# Shaping a nanobody against an rRNA adenine methyltransferase

The target was an rRNA adenine methyltransferase from Bacteroidota.

Target sequence: MEFNQDNKVVQLCAAGMELEGQGKLIEANNRFEEAWNFASTDFEKFTAAHYMARQQKSILDKLNWDNTALKHALKINDDSIKETLPSLYLNIGKCYEDLSDFENAKINYKAAFSFSTYLPDNGYGNMIKAGINRALDRIN

Starting nanobody, with each chain numbered sequentially: QVQLVESGGGLVQPGRSLRLSCAASGYISNIKEMAWYRQAPGKQRELVASIHILIGTYYADSVKGRFTISRDNGKNTVYLQMNSLKPEDTAVYYCNVRGTDYWGQGTQVTVSS

In silico complex, binder last:
Amino acid sequence: MEFNQDNKVVQLCAAGMELEGQGKLIEANNRFEEAWNFASTDFEKFTAAHYMARQQKSILDKLNWDNTALKHALKINDDSIKETLPSLYLNIGKCYEDLSDFENAKINYKAAFSFSTYLPDNGYGNMIKAGINRALDRIN
Amino acid sequence: QVQLVESGGGLVQPGRSLRLSCAASGYISNIKEMAWYRQAPGKQRELVASIHILIGTYYADSVKGRFTISRDNGKNTVYLQMNSLKPEDTAVYYCNVRGTDYWGQGTQVTVSS
């Protein structure tokens, strides 16, 4: 899948990524915030929320943004999004585990597992499946 | 500990092609986005291309249609195929695993007559 590079949210996120590469982290975060404030479609909100989550130092703030990203990802009417859901749920489960909220960690790890059949049969898919299985073993 | 090793740079004439490789080694369990940056002398590092497993690929306007980023997920290796090279593509090219401070030493690309 290629970004729609005429999309302003995509352009703002790319500008933020460029600023990150220059070590200008405050300015990069400002671009990601601008992307979020501009975002209107579910794809745009999913994208901006993902980059906002990466910028957070607080586990709770990261979790809130990851949940926002998931909420919008689930509304995208594109079958390719299903292959991304295991990784999203795995990330959220890890945030809950790091916050010692083991019930919500387990819920999200089980959701990741339930979508694992959509993972591609390749190195990436196998890595994510292994991560899910390790997470379920830890929380069991 | 993560190490990134770029390779494939060199001196080429305008219009020619190069393929850069970036191999990530060490204990990396969560690579979702890798990117190529470049830095010409006296300029700031700029984003060239990125590949994100969830969101897709991105290309800077200056390289779109000429460069292609791809990834071998089995080896944690990212590639940058650079076609129709121009003198303005001259730079040190760096790869980075996004969300980390891990950068390689870079590989020099020089496009010159």

All structures and outcomes described here were computed rather than measured, by predicting each complex and assessing its interface.

## The surface around target His50 and Tyr51

The first mutant, I55F in CDR2, was predicted to be neutral. Binder Ile55 had rested against target Phe3, Thr47 and Tyr51. Phenylalanine kept these neighbors, reached target Phe43, Phe46 and His50, and made a backbone hydrogen bond with Phe3. The wider aromatic contact brought no clear gain, so the starting design remained the template, the sequence on which the next swaps were made.

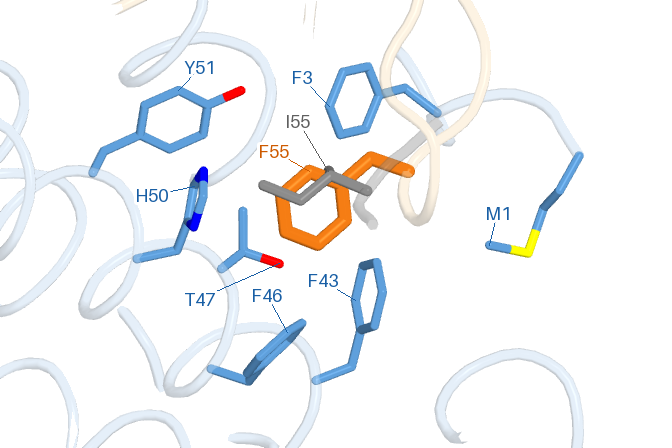
The I55F swap, with the old side chain in gray, the new one in orange, and target residues including Phe3, Phe43, Phe46 and His50 in blue. The close-ups each come from a single predicted structure, whose polar contacts are dashed; the text counts only contacts that most of the models share.

Combining L54H and I55F in CDR2 with R98Q in CDR3 gave a mutant that outperformed the template in silico. Binder Leu54 had touched target Phe46, Thr84 and Leu88, whereas histidine stayed by Thr84 and hydrogen-bonded to Tyr124. Binder Phe55 again lay among the target's aromatic rings. Binder Gln98 settled against target Met17, giving up the arginine's salt bridge with Glu20 but removing a positive charge near Arg54, which now paired with binder Glu33. No single swap could be credited, and all three entered the template.

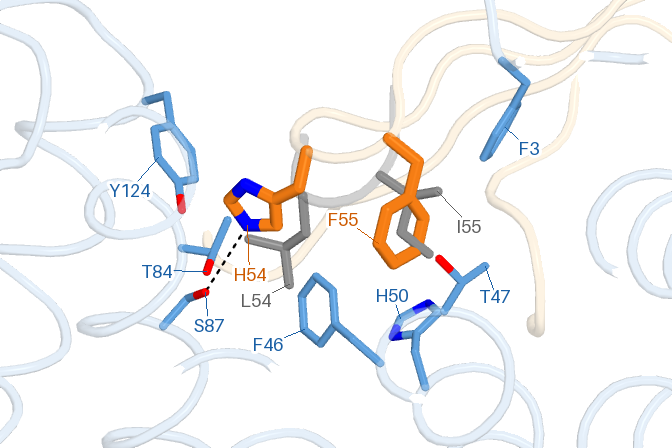
The I55F and L54H swaps, with target residues including Phe3, Phe46, Thr84 and Tyr124.

E33D, in CDR1, was predicted to be beneficial. Binder Glu33 had hydrogen-bonded to target Tyr51 and formed a salt bridge with Arg54. Aspartate, shorter by a methylene group, kept the bridge and bonded to target His50 instead. Nearby, binder His52 came to rest on target His50 and Tyr51, suggesting that the shorter acid let CDR2 fit more closely. Asp33 was carried forward.

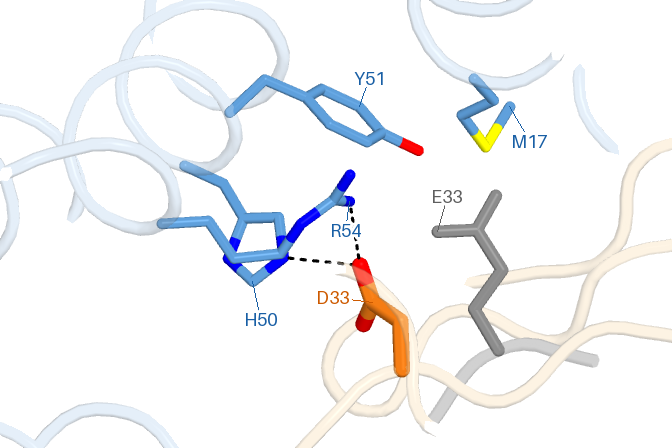
The E33D swap beside target Met17, His50, Tyr51 and Arg54.

The CDR2 swap I53R was predicted to be tolerated, without benefit. Binder Ile53 had bonded to target Tyr124 through its backbone. Arginine reached target His50 and hydrogen-bonded to Asn91, but binder His54 lost the bond it made to Asn91 in the template. This looked like an exchange of equivalent contacts, and Ile53 stayed.

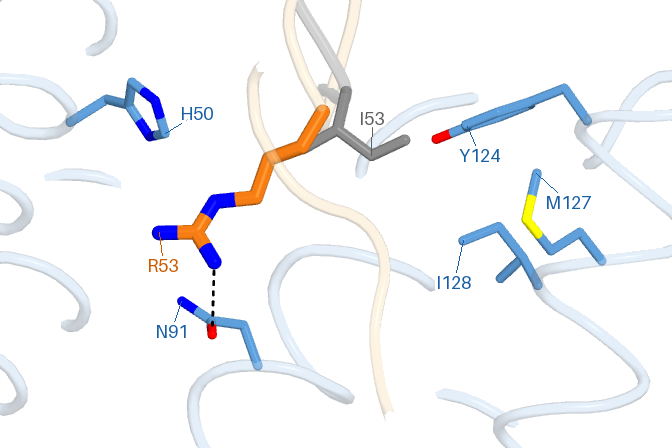
The I53R swap, with target residues including His50, Asn91 and Tyr124.

## CDR1 and the neighboring loops

A mutant carrying N30R, Y59L and G99N, one swap in each CDR, was predicted to bind more weakly. Binder Asn30 had only grazed the target, while arginine lay along target Lys94 and formed a salt bridge with Asp98. Binder Leu59 kept the backbone bond to target Gln5 but lost the tyrosine's contact with Glu2, and binder Asn99 bonded to the backbone of target Arg54. Meanwhile, binder His52 lost its hold on target His50 and Tyr51. That central loss may have outweighed the gains, and the swaps were dropped.

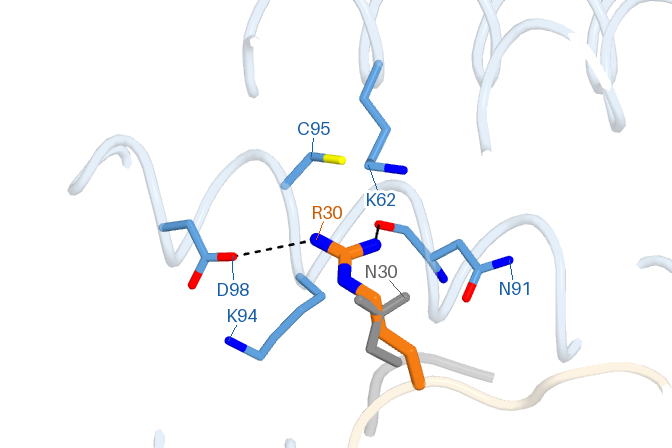
The N30R swap, with target residues including Asn91, Lys94 and Asp98.

S29Q in CDR1 performed on a par with the template in silico. Serine and glutamine both merely brushed target Arg134, so the longer side chain found no new partner and was not kept.

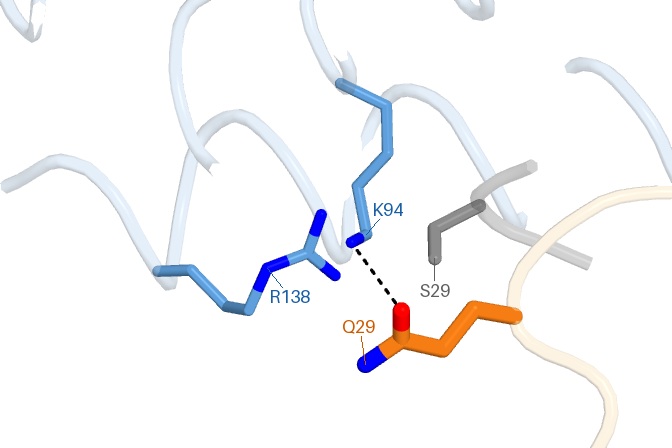
The S29Q swap, shown with target Lys94 and Arg138.

Together, I28W, S29W and H54M were predicted to be deleterious. The tryptophans replaced residues with little contact and reached target Met127 and Asn91, respectively. In the template, binder His54 lay against target Phe46, His50 and Leu88 and hydrogen-bonded to Ser87 and Asn91. Methionine preserved some packing but neither bond, and binder His52 also parted from target His50. The lost polar contacts were a plausible cause, although the tryptophans could have contributed. The template was unchanged.

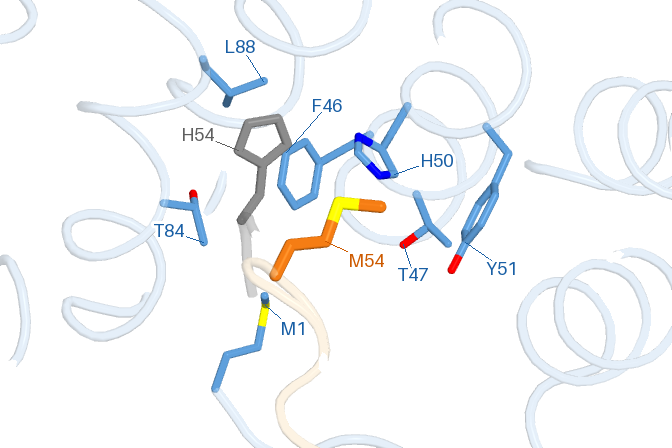
The H54M swap, with target residues including Phe46, His50, Thr84 and Leu88.

The mutant with S29R, D33H and T57S underperformed in silico by a wide margin. Binder Arg29 hardly met the target. Binder His33 leaned on target Met17 and Tyr51, without the aspartate's links to His50 and Arg54, and binder Ser57 lacked the threonine's backbone pairing with target Met1 and Phe3. Disturbing both polar anchors at once probably explained the size of the drop, and none of the swaps was retained.

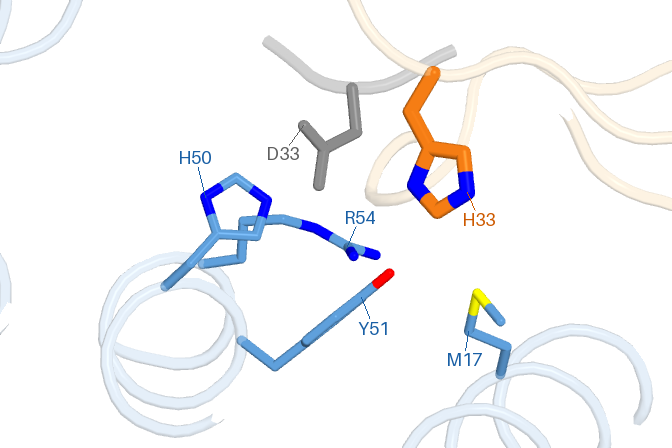
The D33H swap among target Met17, His50, Tyr51 and Arg54.

I28L was predicted to be neutral. Binder Ile28 only skimmed target Arg134, and leucine made no lasting contact, so there was apparently little to lose. The template kept isoleucine.

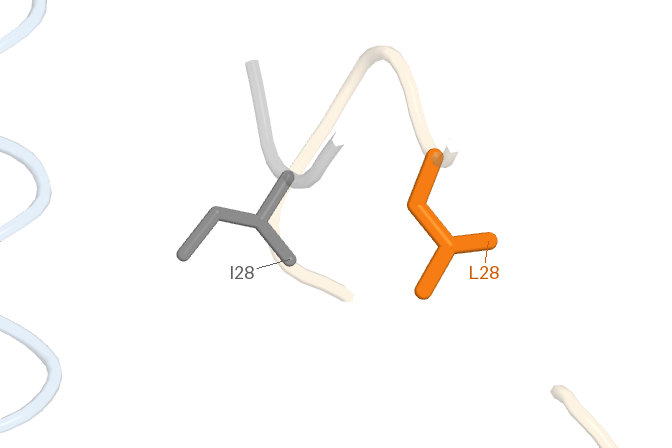
The I28L swap, with the old binder laid onto the new pose and no target residue near enough to draw.

The combination of I28Y, S29N and Y58F was predicted to bind about as tightly as the template. Neither new CDR1 residue engaged the target steadily. In CDR2, Phe58 covered the same target patch as the tyrosine, made of Phe3, Gln5, Val10, Ala14 and Met17, which suggested that the ring mattered more than its hydroxyl. These swaps were not adopted.

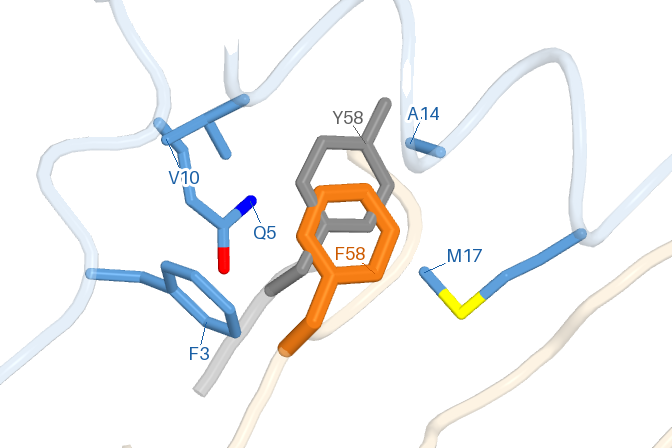
The Y58F swap against target Phe3, Gln5, Val10, Ala14 and Met17.

With I28V, the nanobody matched the template in silico. The smaller valine lost the isoleucine's glancing contact with target Arg134 at no evident cost, and Ile28 remained.

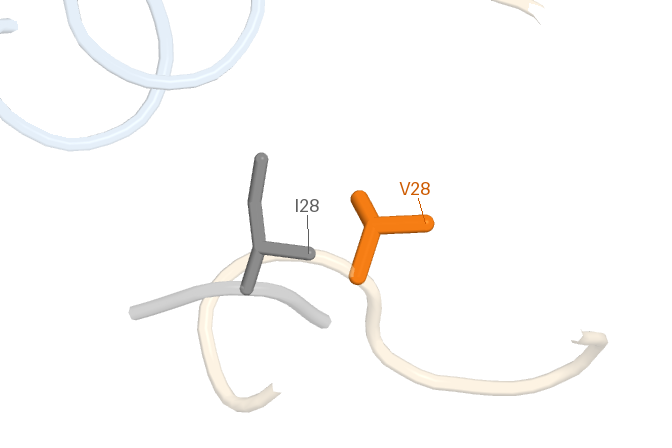
The I28V swap, with the old binder superimposed on the new pose and no target residue within drawing range.

## The center of the interface and its rim

H52T and H54Y in CDR2, joined by Q98F in CDR3, were predicted to be severely damaging. Binder His52 had sat against target Phe3, His50 and Tyr51, with a hydrogen bond to His50, whereas threonine scarcely reached Tyr51. Binder Tyr54 bonded to target His50 in place of Ser87 and Asn91, and binder Phe98 spread from target Met17 onto Tyr51 and Arg54. The nanobody shifted on the target, perhaps because a smaller residue and two larger ones reshaped its central surface. The mutant was discarded.

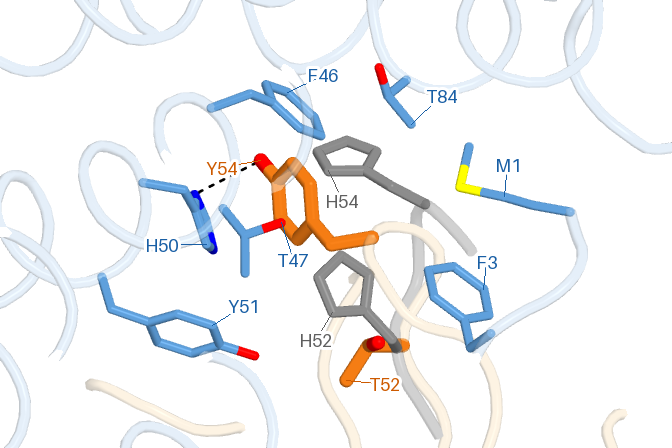
The H54Y and H52T swaps, with the old binder laid onto the new pose and target residues including Phe46, His50 and Tyr51.

D33L underperformed the template in silico. Leucine resembles aspartate in shape but has neither its charge nor its hydrogen-bonding groups. It touched target Met17 and Tyr51, the bonds to His50 and Arg54 disappeared, and the binder moved. Hydrophobic contact seemed a poor substitute here, so Asp33 stayed.

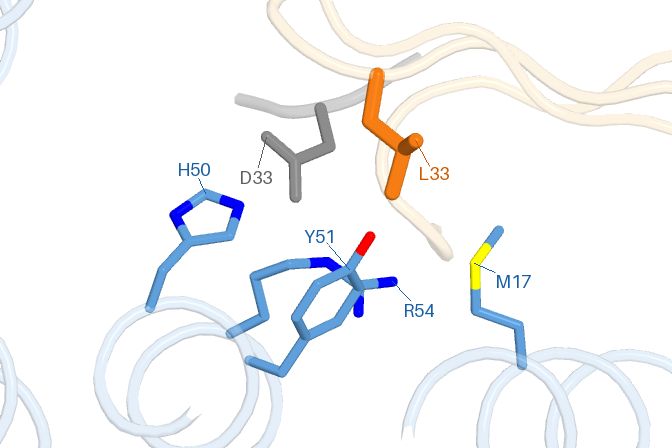
The D33L swap, with target Met17, His50, Tyr51 and Arg54.

At the rim, S29G was predicted to be tolerated. Glycine gave up the serine's faint contact with target Arg134, and binder Gln44 lost a hydrogen bond to target Gln22. Neither change appeared to matter much, and the template kept serine.

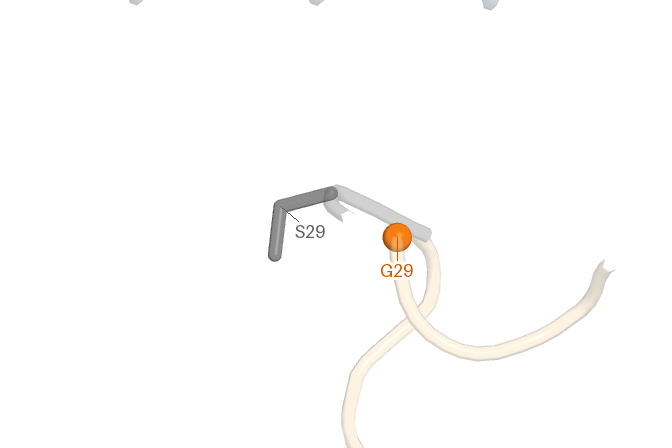
The S29G swap, with the old binder overlaid on the new pose and no target residue close enough to show.

## The target's N-terminus and the adjoining helix

The T57W mutant in CDR2 was predicted to bind more weakly. The backbone of binder Thr57 had paired with those of target Met1 and Phe3, while tryptophan only grazed Phe3 and Gln5. Binder His52 also lost contact with target His50. Because the pairing had likewise vanished in the mutant containing Ser57, the β-branched threonine may have helped hold the backbone in a suitable extended shape. Thr57 was retained.

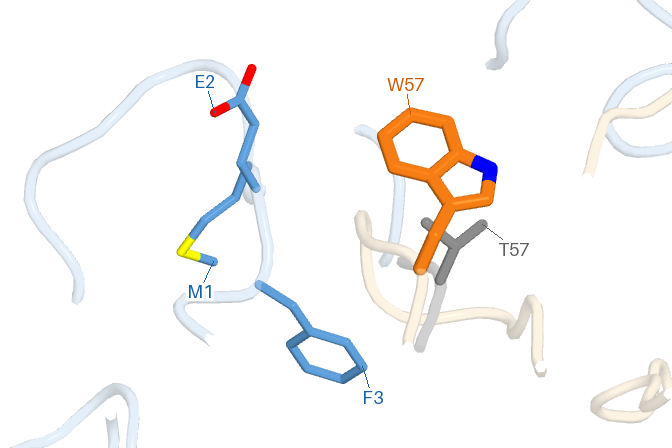
The T57W swap next to target Met1, Glu2 and Phe3.

D33N was predicted to be deleterious. Asparagine is almost the same size as aspartate, yet it made no salt bridge with target Arg54 and only a marginal contact with His50. Binder Ile53 and His54 also lost their bonds to target Tyr124 and Ser87, respectively. This close comparison pointed to the negative charge as the useful feature, and the template kept its aspartate.

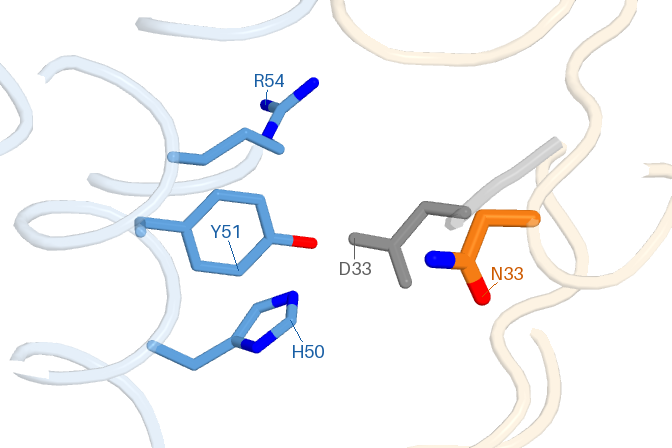
The D33N swap, with target His50, Tyr51 and Arg54.

G56M, in CDR2, was predicted to be advantageous. Lacking a side chain, binder Gly56 had made little contact with target Met1, whereas methionine nestled against Met1, Phe3 and Phe43. Binder Phe55 left target Phe3 for Pro120 and Tyr124 and gained a backbone bond with Met1. Covering this hydrophobic patch apparently outweighed the loss of hydrogen bonds from binder His52 to target His50 and from binder His54 to target Asn91. Met56 joined the template.

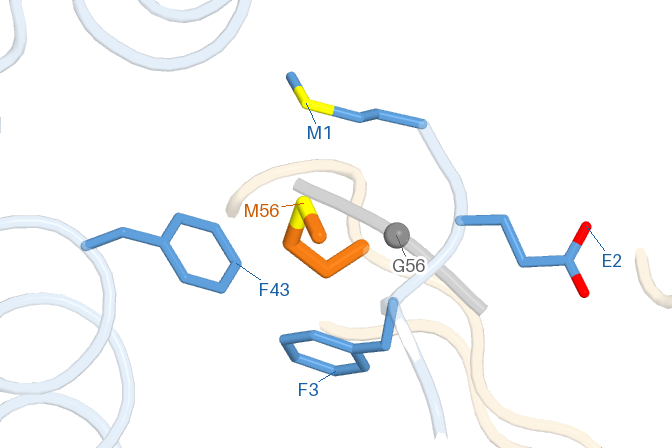
The G56M swap beside target Met1, Glu2, Phe3 and Phe43.

## The interface as a whole

The best design carried E33D, L54H, I55F, G56M and R98Q. It far outperformed the starting nanobody in silico, and its interface was predicted with confidence.

Final sequence: QVQLVESGGGLVQPGRSLRLSCAASGYISNIKDMAWYRQAPGKQRELVASIHIHFMTYYADSVKGRFTISRDNGKNTVYLQMNSLKPEDTAVYYCNVQGTDYWGQGTQVTVSS

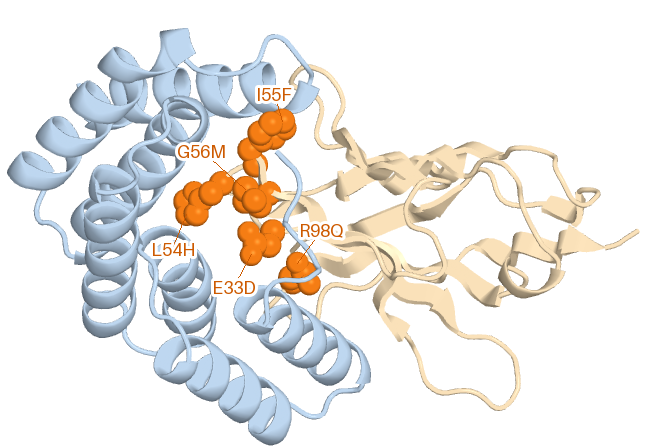
The whole final complex, with the target in pale blue, the binder in pale orange and the side chains that differ from the start as orange spheres.

The predictions favored a polar center flanked by hydrophobic packing. Binder position 33 did best with a short acid facing target His50 and Arg54. In CDR2, the preferred set was His52 against target His50, His54 bonding to Ser87, an aromatic ring at 55 and a flexible hydrophobic side chain at 56. Binder Thr57 paired with the target's N-terminal backbone, and either tyrosine or phenylalanine served at 58. Neutral Gln98 belonged to the favored combination but was never tested alone. Framework residues Tyr37, Gln44, Arg45, Leu47 and Trp103, which were not varied, held the target helix from Met17 to Gln22.

The predictions argued against removing the charge at binder position 33 or placing a bulky residue at 57. They also disfavored replacing His52 or His54, though only on the evidence of combined swaps. Changes at the binder's rim positions 28 and 29 offered no predicted gain.